A histidine in a strand of desulfoferrodoxin is the landmark of this site, with an arginine next door and glutamate-rich and proline-bearing loops nearby. The binder is a nanobody, numbered sequentially along its chain. All structures and outcomes here are model predictions, with no experiments behind them.

Target: MAEALQVSIAELLTGDVVKNENISGNMKKMSFYVCPICANVIQSVGEGAFCCCGITLPRLEEEEKDDIHMPQVEVMDGEFHVFLEHEMTKEHYISFFAYVTSNYAQFVKLYPEQNAECRFTRRGHGAVYAYCNRHGLYKVLV

Starting nanobody: QVQLVESGGGLVQPGRSLRLSCAASGYDVSERVMAWYRQAPGKQRELVASIFRSGKTNYADSVKGRFTISRDNGKNTVYLQMNSLKPEDTAVYYCNVRYGGYWGQGTQVTVSS

Here is the predicted structure of the unmutated complex.
């Protein structure tokens, strides 16, 4: 019943429709979601309710800086060369890098047994993210 | 081998408190982001609380102010203190690493008069 009407059971019972409080589509507010079961990655401009493998995925929150997970960024002829000295085993690896500006995003999925590195075309000021499958999401400004 | 064992669930009246425990073996809870999830009948499993390596905590809006996640690194154990319990908190509660898939059997919490 609720699926056919595209509303929650709670909304049917209360008569109120719950909606997200996304003010505008701002790329700098990009959210990331990762399924802890299958490692699926979801990116969104605003917040939303996303499910994977029977789990309502929590939004990834930026971790506090540390000495290990901050992506290193070098400027090279219109590009950022992004890299990180990090374990890249099946059990523990950098799962993706992302570069996000006010109106642009690029995402590079990484896999075990490769180097943790990529290149992004520079599109202005923004943030570079690295996601570690054990330790979470880390951000540097560029 | 990683194992997570949840305990401390039970049947309680609304307004009462319970404390859930999650004993971990095979890894160190201080080196991971730990979380409690819950699943009510017919619902998706949802995040309730997280405790980060730094000690920072985060909570679902529905439990904020009532539930407290904590850990004891010496016992390799994570806790969920649940105060002012409501019937809506009725669920199976699972402990897990936030970013991995080490699920235990869960512990049932039933809040009913």
């Amino acid at each position: 019943m609720a699926e056919a009407l595209q509303v929650s059971i709670a909304e049917l019972l209360t008569g109120d429709v719950v909606k997200n409080e996304n003010i505008s589509g701002n790329m700098k507010k990009m959210s990331f979601y990762v399924c802890p079961i299958c490692a699926n990655v979801i990116q969104s401009v605003g917040e939303g309710a996303f499910c994977c493998c029977g789990i309502t995925l929590p939004r990834l929150e930026e971790e506090e800086k540390d000495d290990i997970h901050m992506p290193q960024v070098e400027v090279m002829d219109g590009e950022f060369h992004v890299f990180l000295e990090h374990e890249m085993t099946k059990e523990h690896y950098i799962s993706f890098f992302a570069y996000v500006t006010s109106n642009y995003a690029q995402f590079v999925k990484l896999y075990p047994e490769q180097n943790a590195e990529c290149r992004f075309t520079r599109r202005g000021h923004g943030a570079v993210y690295a996601y570690c499958n054990r330790h979470g999401l880390y951000k540097v400004l560029v | 081998q990683v194992q997570l064992v949840e305990s401390g669930g039970g049947l309680v009246q609304p307004g009462r408190s319970l404390r859930l425990s999650c004993a971990a073996s095979g890894y160190d809870v201080s080196e991971r982001v730990m979380a409690w999830y819950r699943q009510a009948p017919g619902k998706q499993r949802e995040l309730v609380a997280s405790i980060f390596r730094s000690g920072k905590t985060n909570y679902a809006d529905s439990v904020k102010g009532r539930f407290t996640i904590s850990r004891d690194n010496g016992k390799n154990t994570v806790y969920l203190q649940m105060n002012s319990l409501k019937p809506e908190d009725t669920a199976v509660y699972y402990c897990n690493v936030r970013y991995g898939g080490y699920w235990g059997q869960g512990t049932q919490v039933t809040v009913s008069s």

## Round 1: G100Q

The binder's Gly100, in CDR3, only grazes the target's Pro36. Put simply, G100Q is predicted to make this binder stick much more tightly. Gln100 hydrogen-bonds to the target's Asn133 backbone, and the binder's Gly101 gains a backbone hydrogen bond with Pro36, probably anchoring the loop. This becomes the current lead.

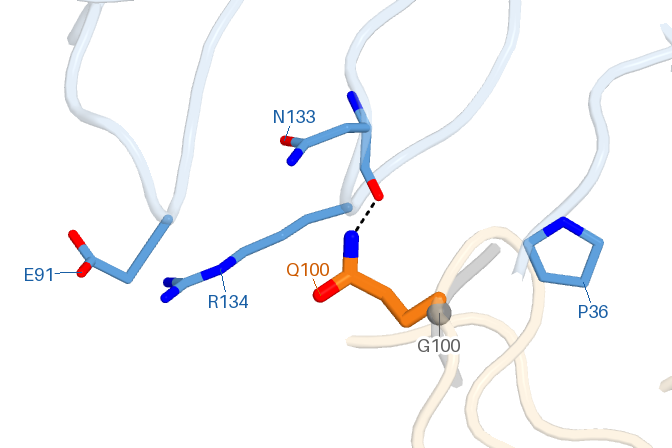
G100Q near target Pro36, Asn133 and Arg134, with the old side chain gray, the new one orange and the target blue. The close-ups each come from a single predicted structure, whose polar contacts are dashed; the discussion ignores those that don't recur across predictions.

## Round 2: R98Y

Arg98 in CDR3 rests against the target's Pro58. Honestly, the R98Y mutant looks like a big step backward in the model. No reliable pose emerges, so contacts cannot explain why, and the lead stays.

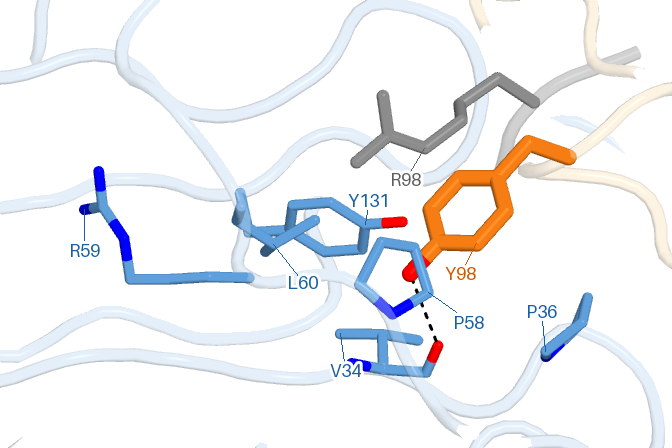
R98Y near target Pro36, Pro58 and Arg59.

## Round 3: R98K/Y99H/G101L

Within CDR3, Arg98 contacts the target's Pro58 and Gly101 bonds to Pro36. Tyr99 lies against the target's Leu60, Tyr131, His135 and Gly136 and hydrogen-bonds to Glu63. So here's the deal with this variant: predicted binding is far worse. Its placement is uncertain, and no single change can be blamed.

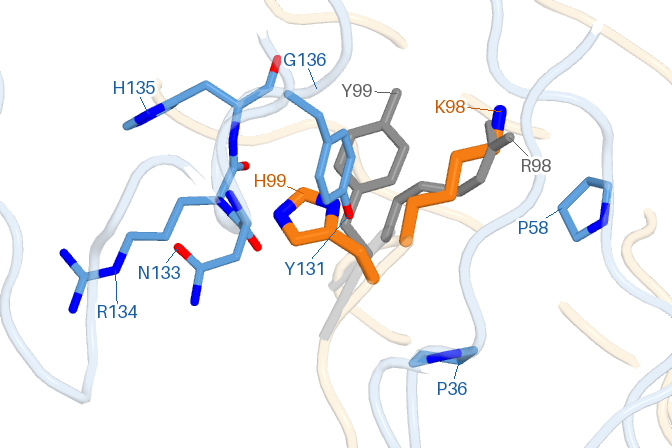
Y99H/R98K overlaid on the earlier pose, near target Pro58, Tyr131 and His135.

## Round 4: V33I/F52Y/R53H/K56A

Val33 in CDR1 brushes the target's Glu63. In CDR2, Phe52 leans on Glu63, Lys56 has no lasting contact, and Arg53 salt-bridges to Asp66, touches His135 and hydrogen-bonds to Tyr138. These changes sharply weaken predicted binding. Without a trustworthy pose, the cause stays open.

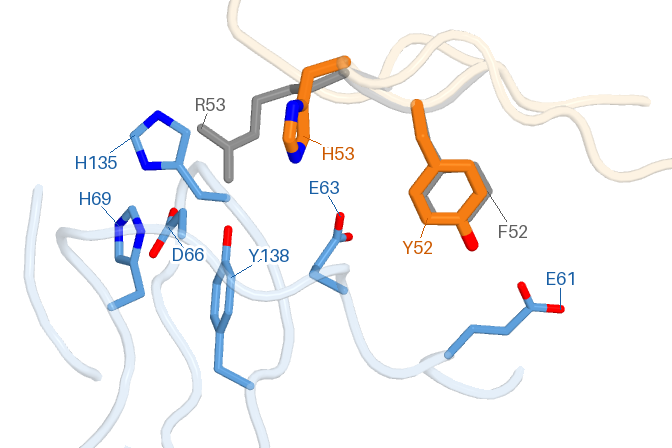
R53H/F52Y overlaid on the earlier pose, near target Glu63, Asp66 and His135.

## Round 5: R32N/V33H/S54E/G101N

The binder's Arg32 presses against the target's Arg134, positive against positive. Val33 and Ser54 skim the target's Glu63 and Glu64 respectively, and Gly101 bonds to Pro36. Should the binder carry these changes, its affinity is expected to rise.

Asn32 keeps the Arg134 contact without the repulsion. His33 packs against Glu63 and His135, hydrogen-bonding to the former and to the latter's backbone. Asn101 keeps the Pro36 bond and adds Ile37. Together these gains apparently outweigh placing Glu54 near the acidic Glu63 and Glu64, and losing two binder contacts: Glu31's bond to His135 and Trp103's packing on Ile37. All four changes carry forward.

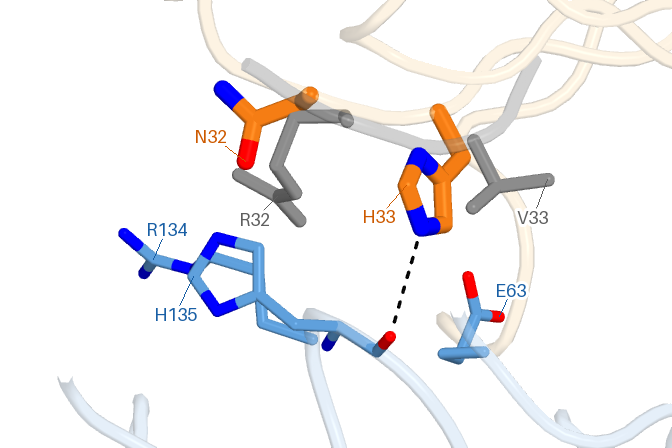
V33H/R32N near target Glu63, Arg134 and His135.

## Round 6: H33N/Y99R/N101D

The binder's His33 and Tyr99 both engage the target's Glu63 and His135, while Asn101 holds Pro36 and Ile37. Put simply, this trio is predicted to make the binder stick far less tightly. No dependable pose results, though losing both rings beside His135 is a plausible cause.

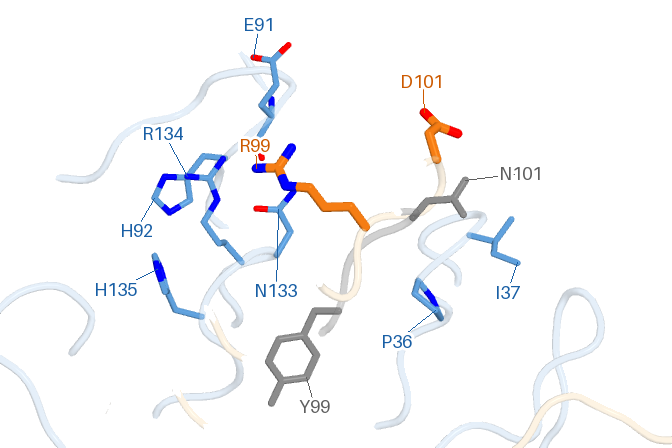
Y99R/N101D overlaid on the earlier pose, near target Pro36, Ile37 and His135.

## Round 7: Y99H

The binder's Tyr99 covers the target's Leu60, His135 and Gly136 and hydrogen-bonds to Glu63. Honestly, the Y99H mutant looks like a major setback in the prediction. The model cannot place it with confidence. Histidine is shorter and more polar, so it probably cannot both fill this patch and reach Glu63. This change alone could account for round 3.

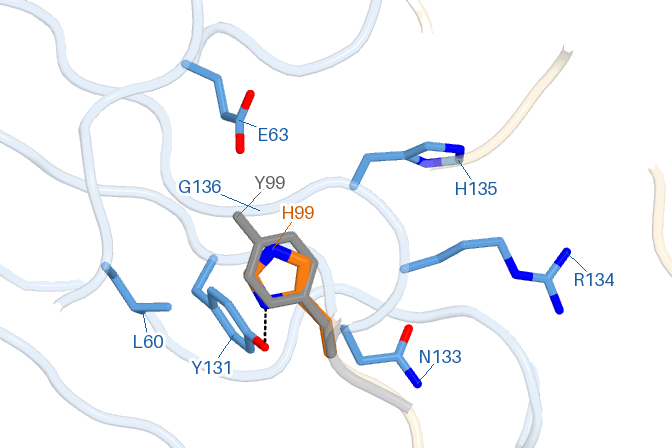
Y99H near target Leu60, Glu63, His135 and Gly136.

## Round 8: N32Q/H33I/E54S/Q100Y

The binder's Asn32 and Gln100 both now lie against the target's Arg134, His33 bonds to Glu63 and His135, and Glu54 sits near Glu63 and Glu64. Here's the deal: this variant is modelled to bind much worse. All four new residues make only glancing contact. Isoleucine's side chain cannot form hydrogen bonds, and the looser fit around Arg134 and His135 likely outweighs any relief from removing Glu54's charge.

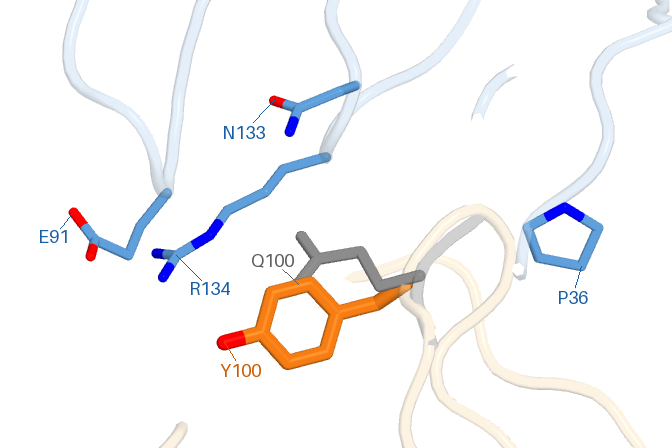
Q100Y near target Pro36, Glu91 and Arg134.

## Round 9: N32Q/Y99R/Q100L/N101Y

The binder's Asn32 and Gln100 contact the target's Arg134, Tyr99 spans Leu60 to His135, and Asn101 meets Pro36 and Ile37. This set greatly weakens computed binding and yields no convincing pose. Losing Tyr99 is a suspect, given round 7.

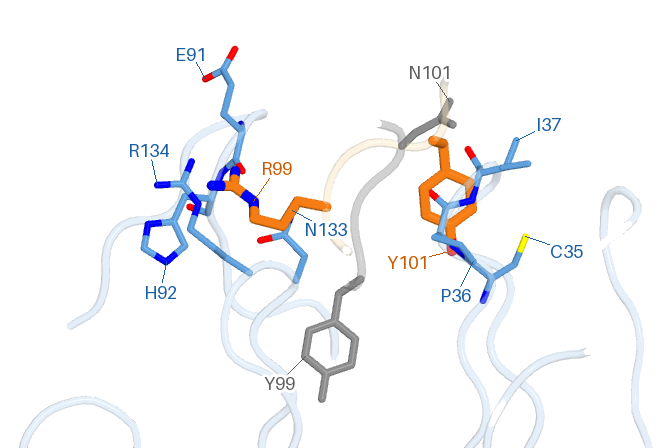
Y99R/N101Y overlaid on the earlier pose, near target Pro36, Ile37 and Arg134.

## Round 10: Y27T/F52H/Y99Q/N101I

Tyr27 in CDR1 grazes the target's Arg134, Phe52 rests on Glu63, Tyr99 covers the His135 patch, and Asn101 holds Pro36 and Ile37. Should the binder carry these changes, its predicted affinity falls steeply. Docking is unresolved, with Tyr99's loss again a possible cause.

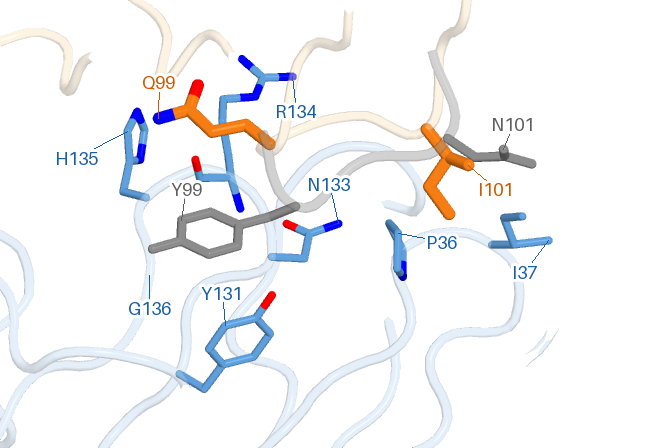
Y99Q/N101I overlaid on the earlier pose, near target Pro36, Ile37 and His135.

## Round 11: Y27G/N32H/F52Y

The binder's Tyr27 brushes the target's Arg134, Asn32 packs against it, and Phe52 lies on Glu63. Put simply, the binder is predicted to stick about as well as before. Gly27 makes no lasting contact, and His32 still meets Arg134. Tyr52 keeps Glu63 and hydrogen-bonds to Glu61, but the salt bridge the binder's Lys56 makes to Glu61 in the lead disappears, perhaps an even trade. The round 5 design remains the current lead.

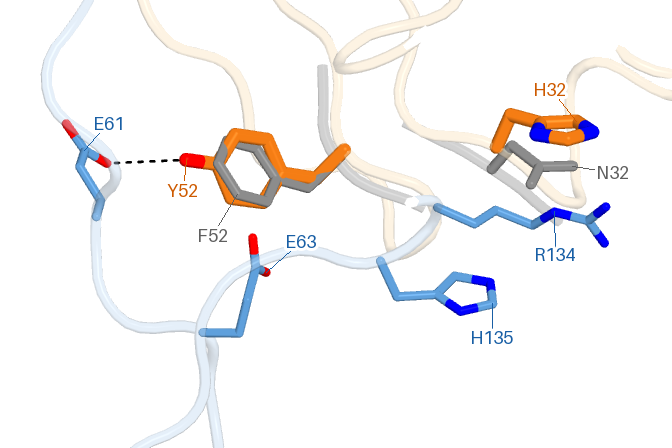
F52Y/N32H near target Glu61, Glu63 and Arg134.

## Round 12: R53M/K56R/R98Y

The binder's Arg53 pairs with the target's Asp66 and touches His135, Lys56 pairs with Glu61, and Arg98 now only skims Pro58 and Arg134. Honestly, this mutant looks like an improvement in the model.

Met53 gives up the salt bridge but keeps His135, Arg56 pairs with Glu63, and Tyr98 settles against Pro58, a natural partner for an aromatic ring. Asn101 gains packing on Pro36, while Asn32 loses Arg134. R98Y alone fared badly in round 2, so its effect seems to depend on the surrounding residues. The trio becomes the current lead, with no separate credit assignable.

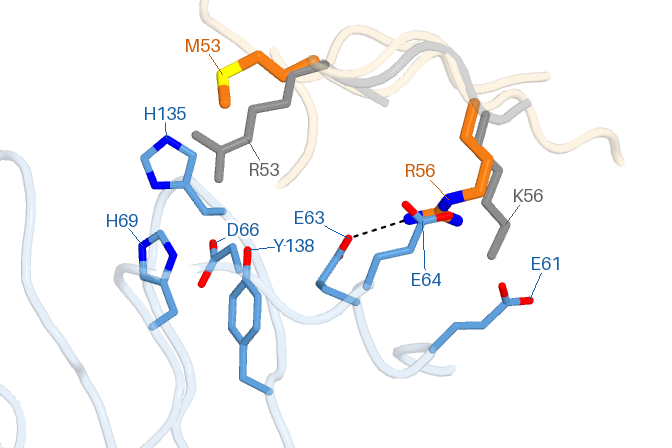
R53M/K56R near target Glu61, Glu63, Asp66 and His135.

## Round 13: Q100N

The binder's Gln100 lies against the target's Arg134. So here's the deal with Q100N: predicted binding is worse. Asn100 hydrogen-bonds to the target's Asn133 backbone but loses the Arg134 packing, suggesting that glutamine's extra length matters. The lead keeps Gln100.

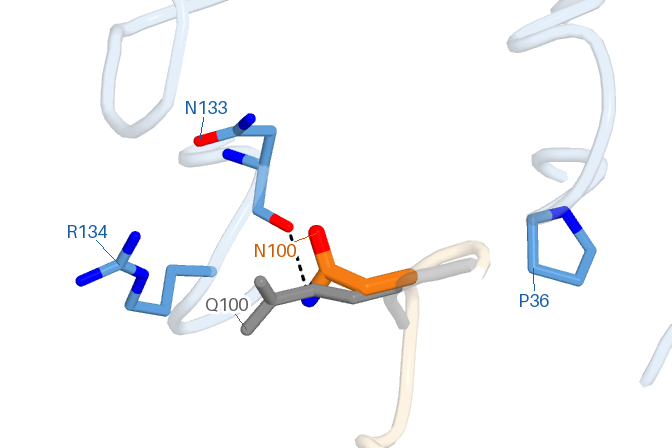
Q100N near target Pro36, Asn133 and Arg134.

## Round 14: R56K/Y98N/N101P

The binder's Arg56 pairs with the target's Glu63, Tyr98 rests on Pro58, and Asn101 bonds to Pro36's backbone. These changes severely weaken modelled binding, leaving no reliable pose. Proline lacks a backbone NH and restricts the loop, which could disrupt the Pro36 bond, but losing Tyr98's ring may matter too.

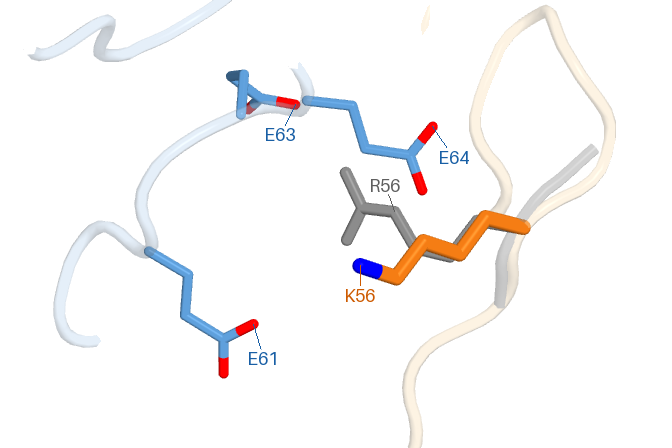
R56K overlaid on the earlier pose, near target Glu61, Glu63 and Glu64.

## Round 15: Y27D/R56T/Y99F/N101D

The binder's Tyr27 grazes the target's Arg134, Arg56 and Tyr99 both bond to Glu63, and Asn101 holds Pro36 and Ile37. Should the binder carry this set, its affinity is expected to plunge. The pose is uncertain, but threonine lacks the charge and phenylalanine the hydroxyl that engage Glu63, a plausible double loss.

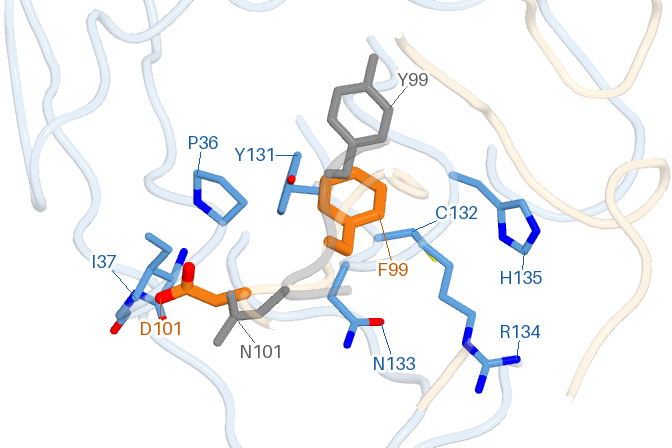
Y99F/N101D overlaid on the earlier pose, near target Pro36, Ile37 and His135.

## Round 16: E31K/H33I/Y98R/Q100P

The binder's Glu31 skims the target's His135, His33 bonds to that residue's backbone, Tyr98 lies on Pro58, and Gln100 on Arg134. Put simply, these changes are predicted to make the binder stick far less tightly. No credible pose emerges, and with several contacting side chains replaced together, the cause cannot be singled out.

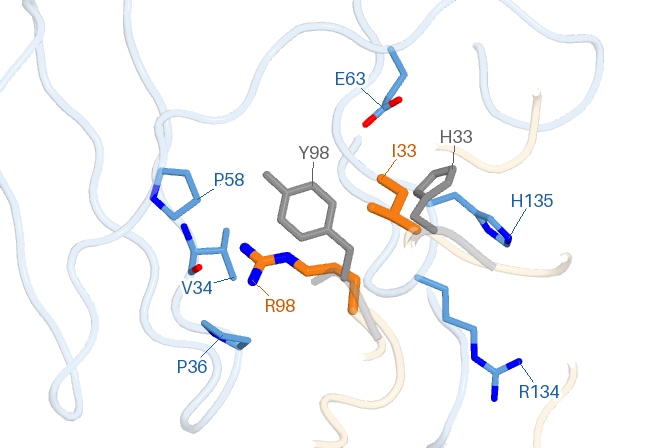
Y98R/H33I overlaid on the earlier pose, near target Pro58, Arg134 and His135.

## What the predictions favor

The best design is the round 12 lead, carrying R32N/V33H/R53M/S54E/K56R/R98Y/G100Q/G101N. It has a confidently modelled interface and is predicted to bind far better than the start.

Final nanobody: QVQLVESGGGLVQPGRSLRLSCAASGYDVSENHMAWYRQAPGKQRELVASIFMEGRTNYADSVKGRFTISRDNGKNTVYLQMNSLKPEDTAVYYCNVYYQNYWGQGTQVTVSS

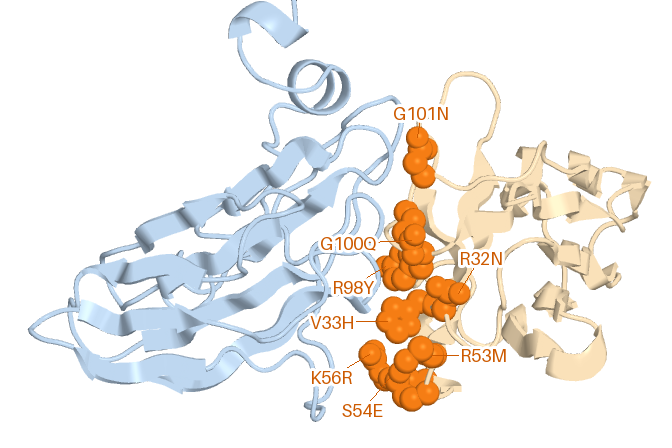
The final complex, with the target pale blue, the binder pale orange and the changed side chains as orange spheres.

The clearest predicted preferences are in CDR3. Position 99 favors tyrosine, with its ring against the target's Leu60, His135 and Gly136 and a hydrogen bond to Glu63. Position 100 favors glutamine, long enough to lie along Arg134.

Support for the rest comes from grouped changes. The predictions favor a hydrogen-bonding ring at binder position 33 and methionine at 53 beside His135, a positive side chain at 56 facing the glutamates, and a neutral one at 32. Asn101 suits Pro36 and Ile37, while tyrosine at 98 suits Pro58 only in some backgrounds. The binder's framework residues Gln44, Arg45, Leu47 and Trp103 contact the target's Cys51 to Pro58 stretch, and Asn58 bonds to Glu61, but none was varied.

On these predictions, avoid replacing Tyr99 or shortening Gln100, and be wary of removing His33 or putting proline into CDR3.